User: The target is a DUF1858 domain-containing protein from Planctomycetota, possibly just one domain of it.

Its sequence is: MECDLDTSIPDWIIEHPETTGVFNELGLDASCGGKSLEYVAFQKGLEPEDVLAKLRRAIENDPSGNNDGSSS

The starting minibinder, 93 residues long, is: SPRKAKIKKILRQLNRMHMKLEALFANPEKRAEGFKSMRDFLDNLDTENFSDDQRKIVEELKAAAESGSDDAIDKILDLMKILWQELTKSLLN

Backbone model:
Amino acid sequence: MECDLDTSIPDWIIEHPETTGVFNELGLDASCGGKSLEYVAFQKGLEPEDVLAKLRRAIENDPSGNNDGSSS
Amino acid sequence: SPRKAKIKKILRQLNRMHMKLEALFANPEKRAEGFKSMRDFLDNLDTENFSDDQRKIVEELKAAAESGSDDAIDKILDLMKILWQELTKSLLN
């Protein structure tokens, strides 16, 4: 599953647990809500595209490389 | 991995239940429904792949949901967040 701005923060973490630290650093609540990453970033006064880029860099920099999309 | 797939399913279920409970507990007339929904959720929760620490949190949730007391509401919501965070650790390396 490819995560984007329409993906919720909980789903980001479920699919890419290595992103948890980025959300903590940005002060974004990851524990509840069906709201998109874009919506939550806007509510916190963050630029959604900058948040997305940080998340994708964290995924790329993780040596475990768990991005194959083979989750069931 | 089948174990991780089961954990991911539970994480999604926890997120949905947390949102439902926030709505139910916000309405005083629906608080009993919230406690019942939480008890039913916990009765059907598959804890086969949980650690001892994670199962301890589930037992605390069960006790709070059985009490049915208004002072248990914040405890239930907080424990669900803690359980969610602990379960995400099961998905890491």
């Amino acid at each position: 599953m490819e995560c984007d701005l329409d993906t919720s923060i909980p789903d980001w973490i479920i699919e890419h647990p290595e992103t948890t630290g980025v959300f903590n650093e940005l002060g974004l609540d990851a524990s509840c809500g069906g709201k998109s990453l874009e919506y939550v970033a806007f509510q916190k006064g963050l630029e959604p595209e900058d948040v997305l880029a940080k998340l994708r860099r964290a995924i790329e920099n993780d040596p475990s490389g768990n991005n194959d999309g083979s989750s069931s | 991995s089948p174990r991780k797939a089961k954990i991911k399913k539970i994480l999604r279920q926890l997120n949905r239940m947390h949102m439902k409970l926030e709505a139910l507990f916000a309405n005083p007339e629906k608080r009993a429904e919230g406690f019942k929904s939480m008890r039913d959720f916990l009765d059907n929760l598959d804890t086969e792949n949980f650690s001892d620490d994670q199962r301890k949190i589930v037992e605390e949730l069960k006790a709070a949901a059985e009490s049915g007391s208004d002072d248990a509401i914040d405890k239930i919501l907080d424990l669900m967040k803690i359980l969610w965070q602990e379960l995400t650790k099961s998905l890491l390396n």

What is the site like?

Model: The target offers a nonpolar patch of Pro10, Ile13, Ile14 and Pro17, the acidic Glu15, and a loop that includes Ser31, Cys32, Gly33 and Gly34. The binder meets them with helices 1 and 4. All structures and outcomes here come from a prediction model and its scoring of the interface, without experimental confirmation.

User: What does M19I/W84F do to the binder?

Model: Met19 in helix 1 lies against target Gly33 and Gly34, and Trp84 in helix 4 covers target Pro10, Ile13 and Ile14. Predicted binding is about the same, so the starting design remains the incumbent, the best so far. Ile19 keeps both glycine contacts, while Phe84 trades target Ile13 for Cys32, suggesting comparable nonpolar coverage.

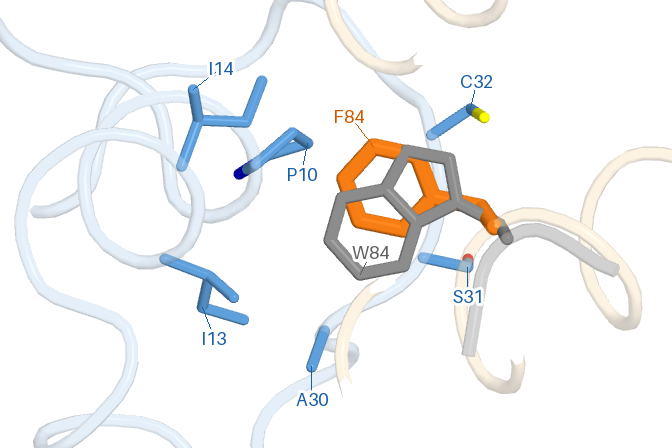
W84F is shown with target Pro10, Ile13, Ile14 and Cys32, the old side chain gray, the new one orange and target residues blue. Here and below, any dashes link polar atoms that lie close in one sampled model; the text follows the consensus of the predictions, so the two can differ.

User: And R12F/L92V?

Model: Arg12 in helix 1 touches target Ile14 and forms a salt bridge with target Glu15, while Leu92 in helix 4 rests on target Pro17. The pair is expected to hurt, and the variant has no reliable pose. Losing the charge or shortening the leucine could be responsible.

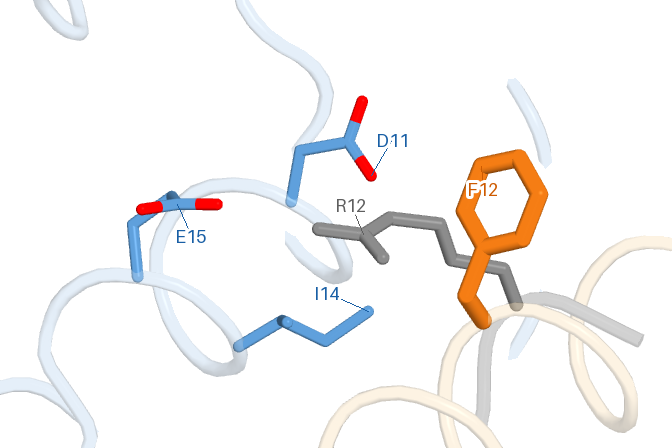
R12F is shown with target Asp11, Ile14 and Glu15.

User: What about L91F/N93Y?

Model: Leu91 in helix 4 also meets target Pro17, and the terminal Asn93 has no stable contact. This is a large predicted loss, with no dependable placement. The rings may crowd this end of the interface, but neither can be blamed alone.

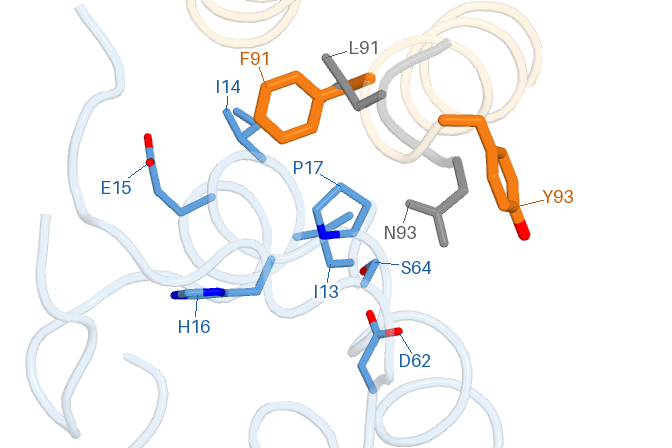
L91F/N93Y is overlaid on the earlier pose, near target Ile13, His16 and Pro17.

User: How does H18F/S69T/W84F fare?

Model: His18 in helix 1 and Ser69 in a loop lack lasting target contacts, while Trp84 covers target Pro10, Ile13 and Ile14. The variant is superior by the score and becomes the incumbent. The pose shifts: Phe18 grazes target Gly33, Phe84 meets target Pro10 and Ile14, and Thr69 stays unengaged. A nonpolar ring may suit the target's glycine loop, though no change is isolated.

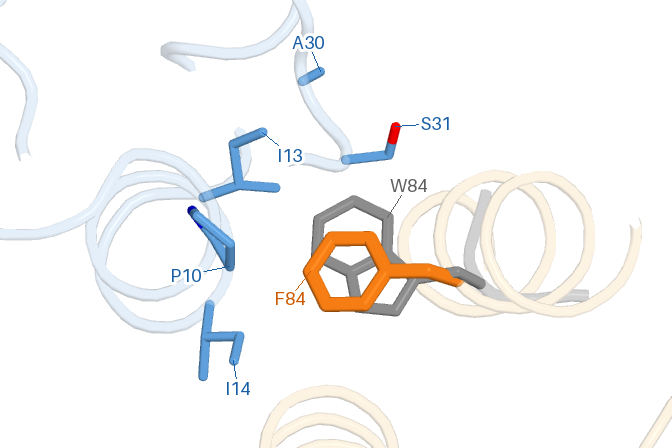
W84F appears beside target Pro10, Ile13 and Ile14.

User: What happens with K8F?

Model: Lys8 in helix 1 leans on target Ile14. Predicted binding is much weaker, and no trustworthy pose emerges. A rigid ring probably cannot replace the flexible, charged chain here.

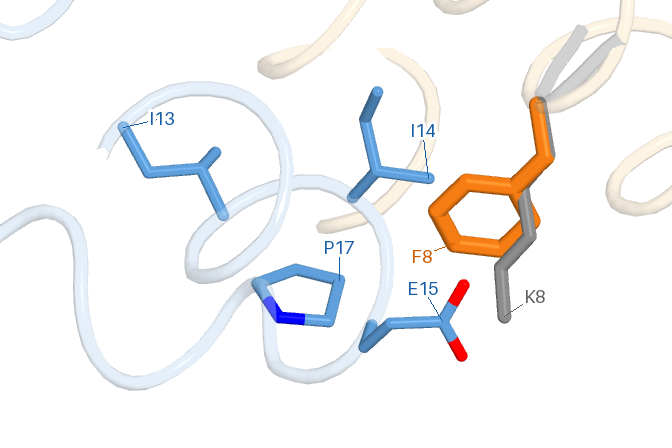
K8F is overlaid on the earlier pose, beside target Ile14 and Glu15.

User: And M19I by itself?

Model: Met19 lies on target Gly33 and Gly34. The change is expected to help and is carried forward. Ile19 touches the same glycines, so the contacts do not explain the gain. Its stiffer, branched chain may fit their exposed backbone in the shifted pose, which could be why M19I/W84F brings no gain in the starting design.

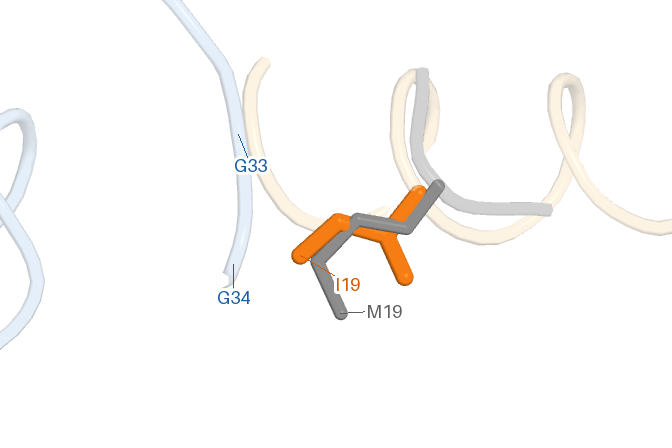
M19I is shown against target Gly33 and Gly34.

User: What of F18H/K81E/F84K?

Model: Phe18 now contacts target Cys32 and Gly33. Lys81 in helix 4 forms a salt bridge with target Asp29 and touches target Ser31, while Phe84 spans target Pro10, Ile13, Ile14, Ser31 and Cys32. The set is predicted to be very harmful, leaving no credible pose. Possible causes include repulsion from target Asp29, a charge buried in the nonpolar patch, and poorer packing on the loop.

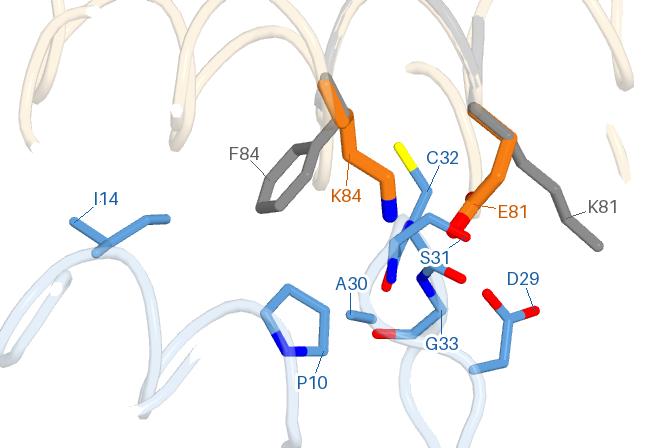
K81E/F84K is overlaid on the earlier pose, with target Pro10, Ile14, Asp29 and Ser31.

User: How about Q85V/T88V?

Model: In helix 4, Gln85 touches target Ser31 and Thr88 touches target Ile13. The result is a predicted gain, and both changes join the incumbent. Val85 only brushes target Ala30 and Ser31, while Val88 stays on target Ile13. Replacing threonine's hydroxyl with a methyl plausibly suits that isoleucine, but either valine could contribute.

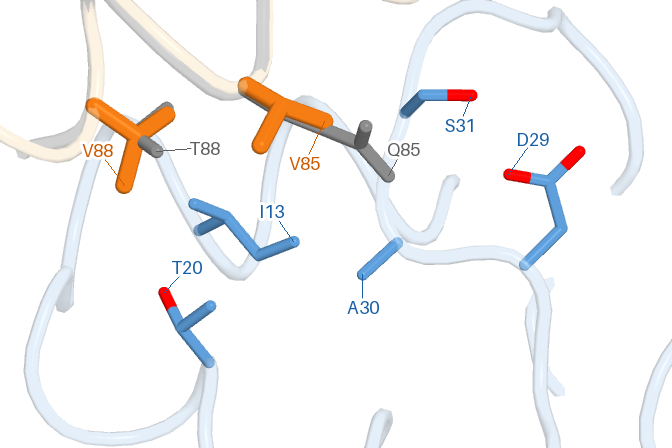
Q85V/T88V appears with target Ile13, Ala30 and Ser31.

User: What does D53K/G68A do?

Model: Neither Asp53 in helix 3 nor Gly68 in a loop steadily touches the target. The pair is predicted to be harmless, and the incumbent stands. The replacements are equally unengaged, which probably explains the tie.

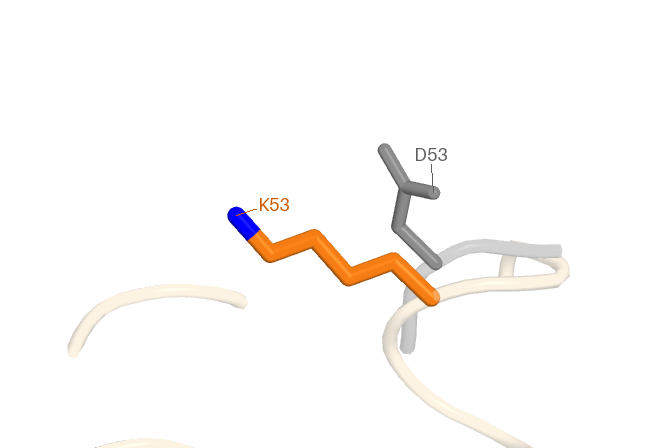
D53K is shown with no target residue close enough to draw.

User: And K62R?

Model: Lys62 in helix 3 has no regular target partner. The variant is about level by the score and is not kept. Arginine preserves the charge and likewise stays out of the interface.

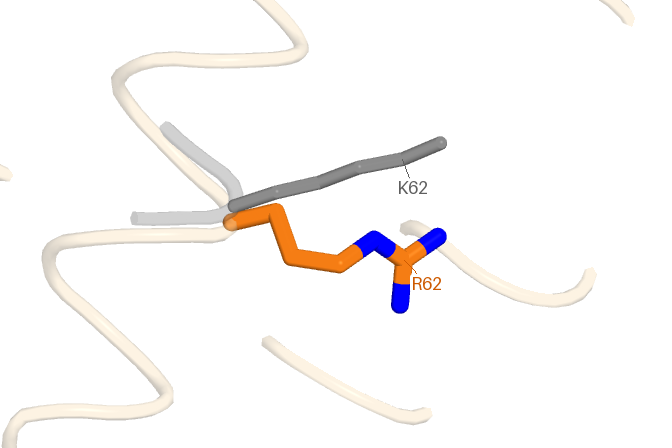
K62R is shown without any nearby target residue.

User: What about K8R/F84I?

Model: Lys8 now hydrogen-bonds to the backbone of target Ile14 and lies against that residue and target Gly69. Phe84 covers target Pro10, Ile14, Ser31 and Cys32. Predicted binding is far weaker, and the pose is uncertain. Arginine may miss lysine's bonding geometry, or isoleucine may cover too little of the patch.

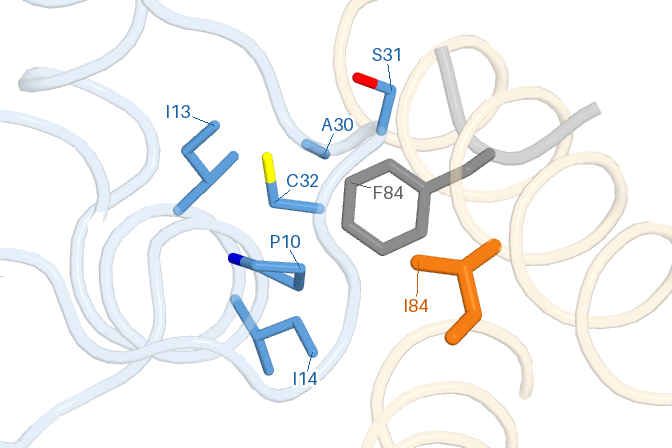
F84I appears with target Pro10, Ile14, Ser31 and Cys32.

User: How does M80F compare?

Model: Met80 in helix 4 just reaches target Cys32. The change is predicted to be neutral and is not adopted. Phe80 makes the same glancing contact, so the ring apparently adds little.

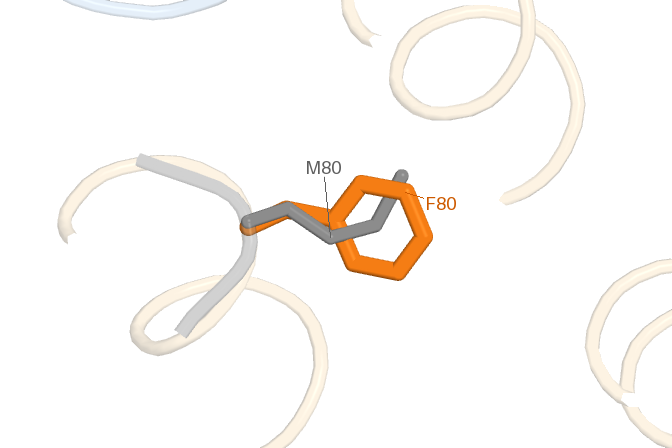
M80F is shown with no target residue within drawing range.

User: And L92Y?

Model: Leu92 rests on target Pro17. This variant is inferior by the score. Tyr92 keeps that contact and adds hydrogen bonds to target Thr20 and the backbone of target Pro17, so the contacts do not explain the loss. Perhaps those bonds fail to repay the cost of taking the hydroxyl out of water.

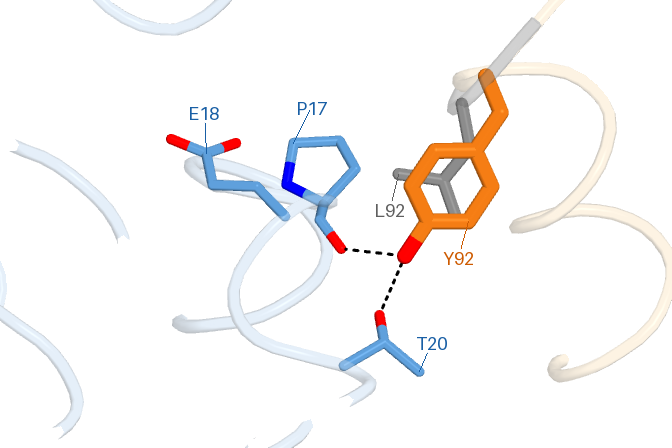
L92Y is shown with target Pro17, Glu18 and Thr20.

User: What comes of Q13E/E33K/D52P?

Model: Gln13, Glu33 and Asp52, in binder helices 1, 2 and 3 respectively, make no persistent target contact. The combination is expected to hurt. The new residues make none either, so any cause is probably indirect, such as proline disturbing helix 3 or an altered charge distribution.

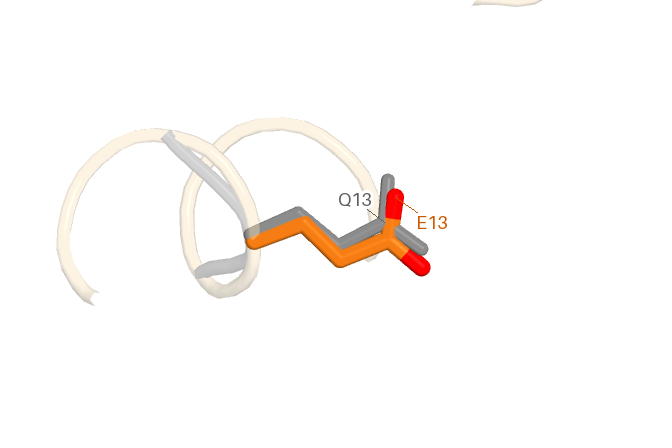
Q13E appears with no target residue near enough to include.

User: What about K8L/L14Y/N15I?

Model: All three sit in helix 1. Lys8 bonds to the backbone of target Ile14, and binder Leu14 touches target Cys32. Asn15 meets target Pro10 and hydrogen-bonds to the backbone of target Gly33. The predicted loss is large, with no reliable pose. Leucine and isoleucine side chains cannot make those bonds, and tyrosine may crowd the loop, so the cause could be shared.

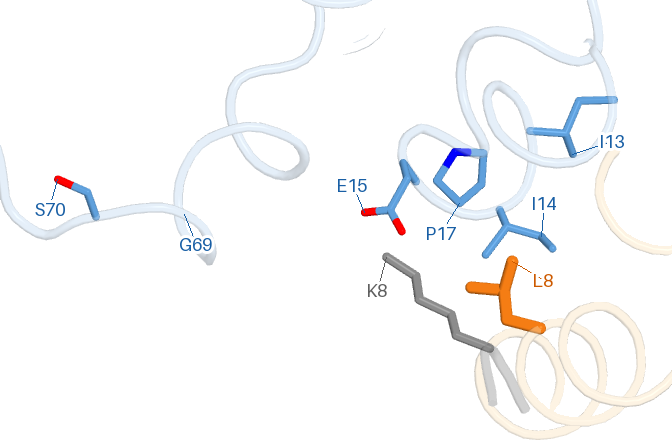
K8L is shown near target Ile14, Glu15 and Gly69.

User: And E59D?

Model: Glu59 in helix 3 lies outside the interface. Predicted binding hardly moves, and the incumbent stays. Asp59 also finds no target partner, so shortening this acid seems unimportant.

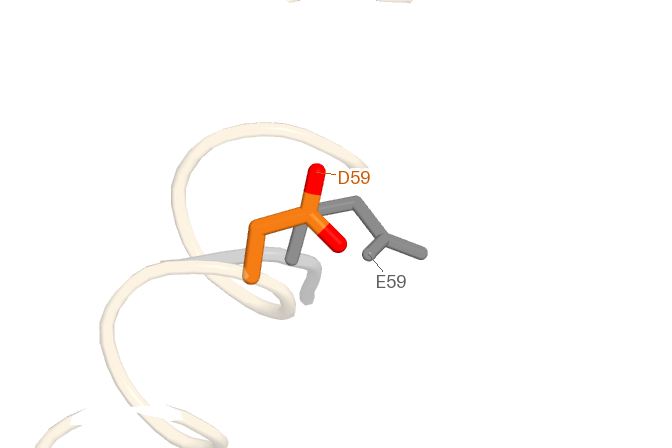
E59D is shown without neighboring target residues.

User: How does R12K/I19K/L92R fare?

Model: Arg12 engages target Ile14 and Glu15, Ile19 covers target Gly33 and Gly34, and Leu92 meets target Pro17. The variant is far inferior by the score. Lys12 keeps the packing and salt bridge, and Arg92 still reaches the proline, but Lys19 loses the glycines. Lys8 also loses its hydrogen bond, and binder Leu14 leaves target Cys32. A charge at binder position 19 is the likeliest cause, though it is not isolated.

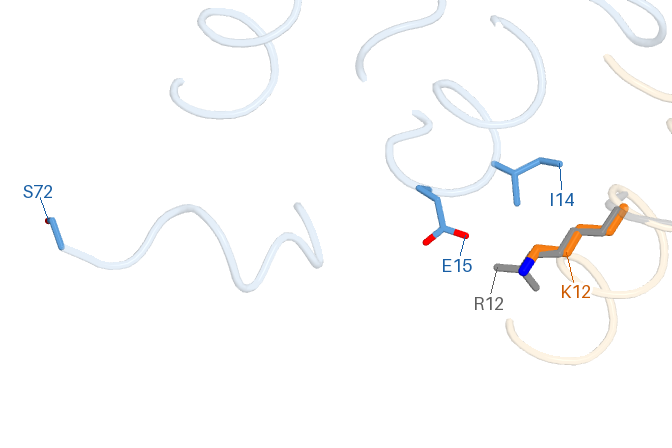
R12K appears with target Ile14, Glu15 and Ser72.

User: What does I19M/V85Q do?

Model: Ile19 sits on target Gly33 and Gly34, and Val85 skims target Ala30 and Ser31. Restoring the starting residues is predicted to be harmful. Met19 retains both glycines and Gln85 settles on target Ser31, so the contacts offer little explanation. The result fits the earlier preference for Ile19 and leaves Val85's contribution open.

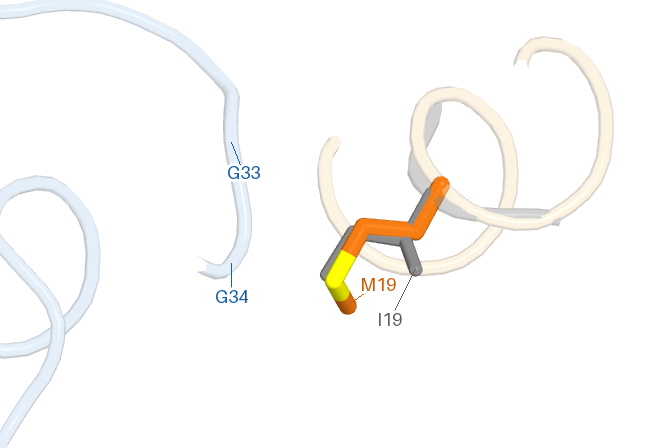
I19M is shown beside target Gly33 and Gly34.

User: And L11M?

Model: Leu11 in helix 1 contacts target Ile14. The change is predicted to be harmless but is not kept. Met11 holds the same contact, suggesting that either nonpolar chain serves.

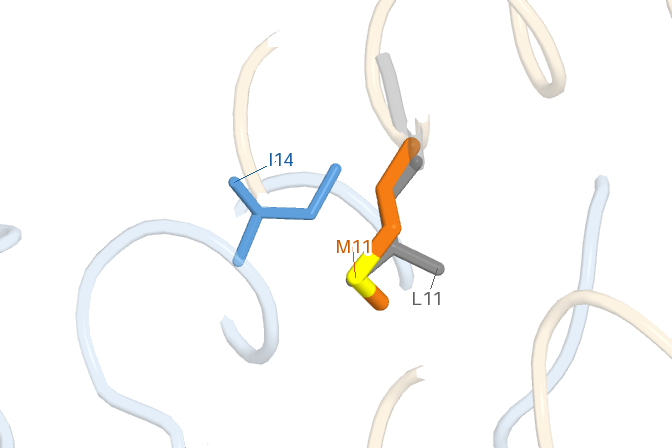
L11M is shown against target Ile14.

User: Which design is best overall?

Model: The incumbent carrying H18F/M19I/S69T/W84F/Q85V/T88V is far superior to the start by the score, and its interface is predicted with confidence.

Its sequence is: SPRKAKIKKILRQLNRMFIKLEALFANPEKRAEGFKSMRDFLDNLDTENFSDDQRKIVEELKAAAESGTDDAIDKILDLMKILFVELVKSLLN

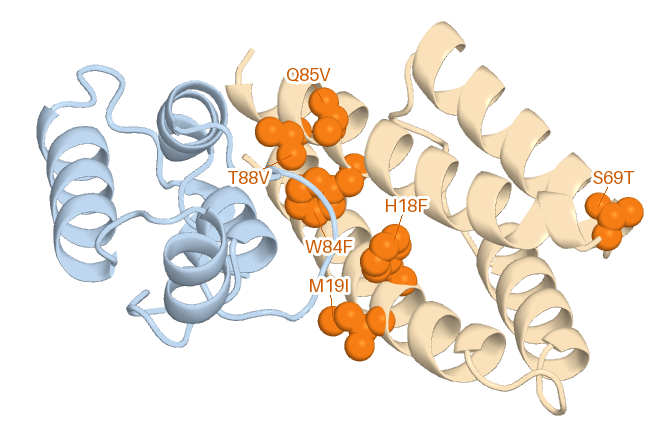
The final complex shows the target in pale blue and the binder in pale orange, with side chains that differ from the start as orange spheres.

User: What does this target want from a binder?

Model: The predictions favor a nonpolar face on helices 1 and 4, edged with specific polar contacts. Aromatic Phe84 spans target Pro10, Ile14, Ser31 and Cys32, while leucine or methionine at binder position 11 meets target Ile14. Binder Leu14, Phe18 and Ile19 cover the target loop from Cys32 to Gly34, with isoleucine's advantage over methionine shown by a single change. Val88 meets target Ile13, and Leu91 and Leu92 rest on target Pro17.

Among the binder's polar residues, Lys8 has the clearest support, as every variant replacing it is a large predicted loss. Asn15 bonds to the target backbone, and Arg12 and Lys81 pair with target Glu15 and Asp29, though their importance is inferred from grouped changes.

The predictions argue against phenylalanine at binder position 8 and tyrosine at 92, and less directly against charges at 19 or 84, an acid at 81 and a ring at 91. Conservative changes away from the interface do little, but a proline combined with charge changes is expected to hurt even there.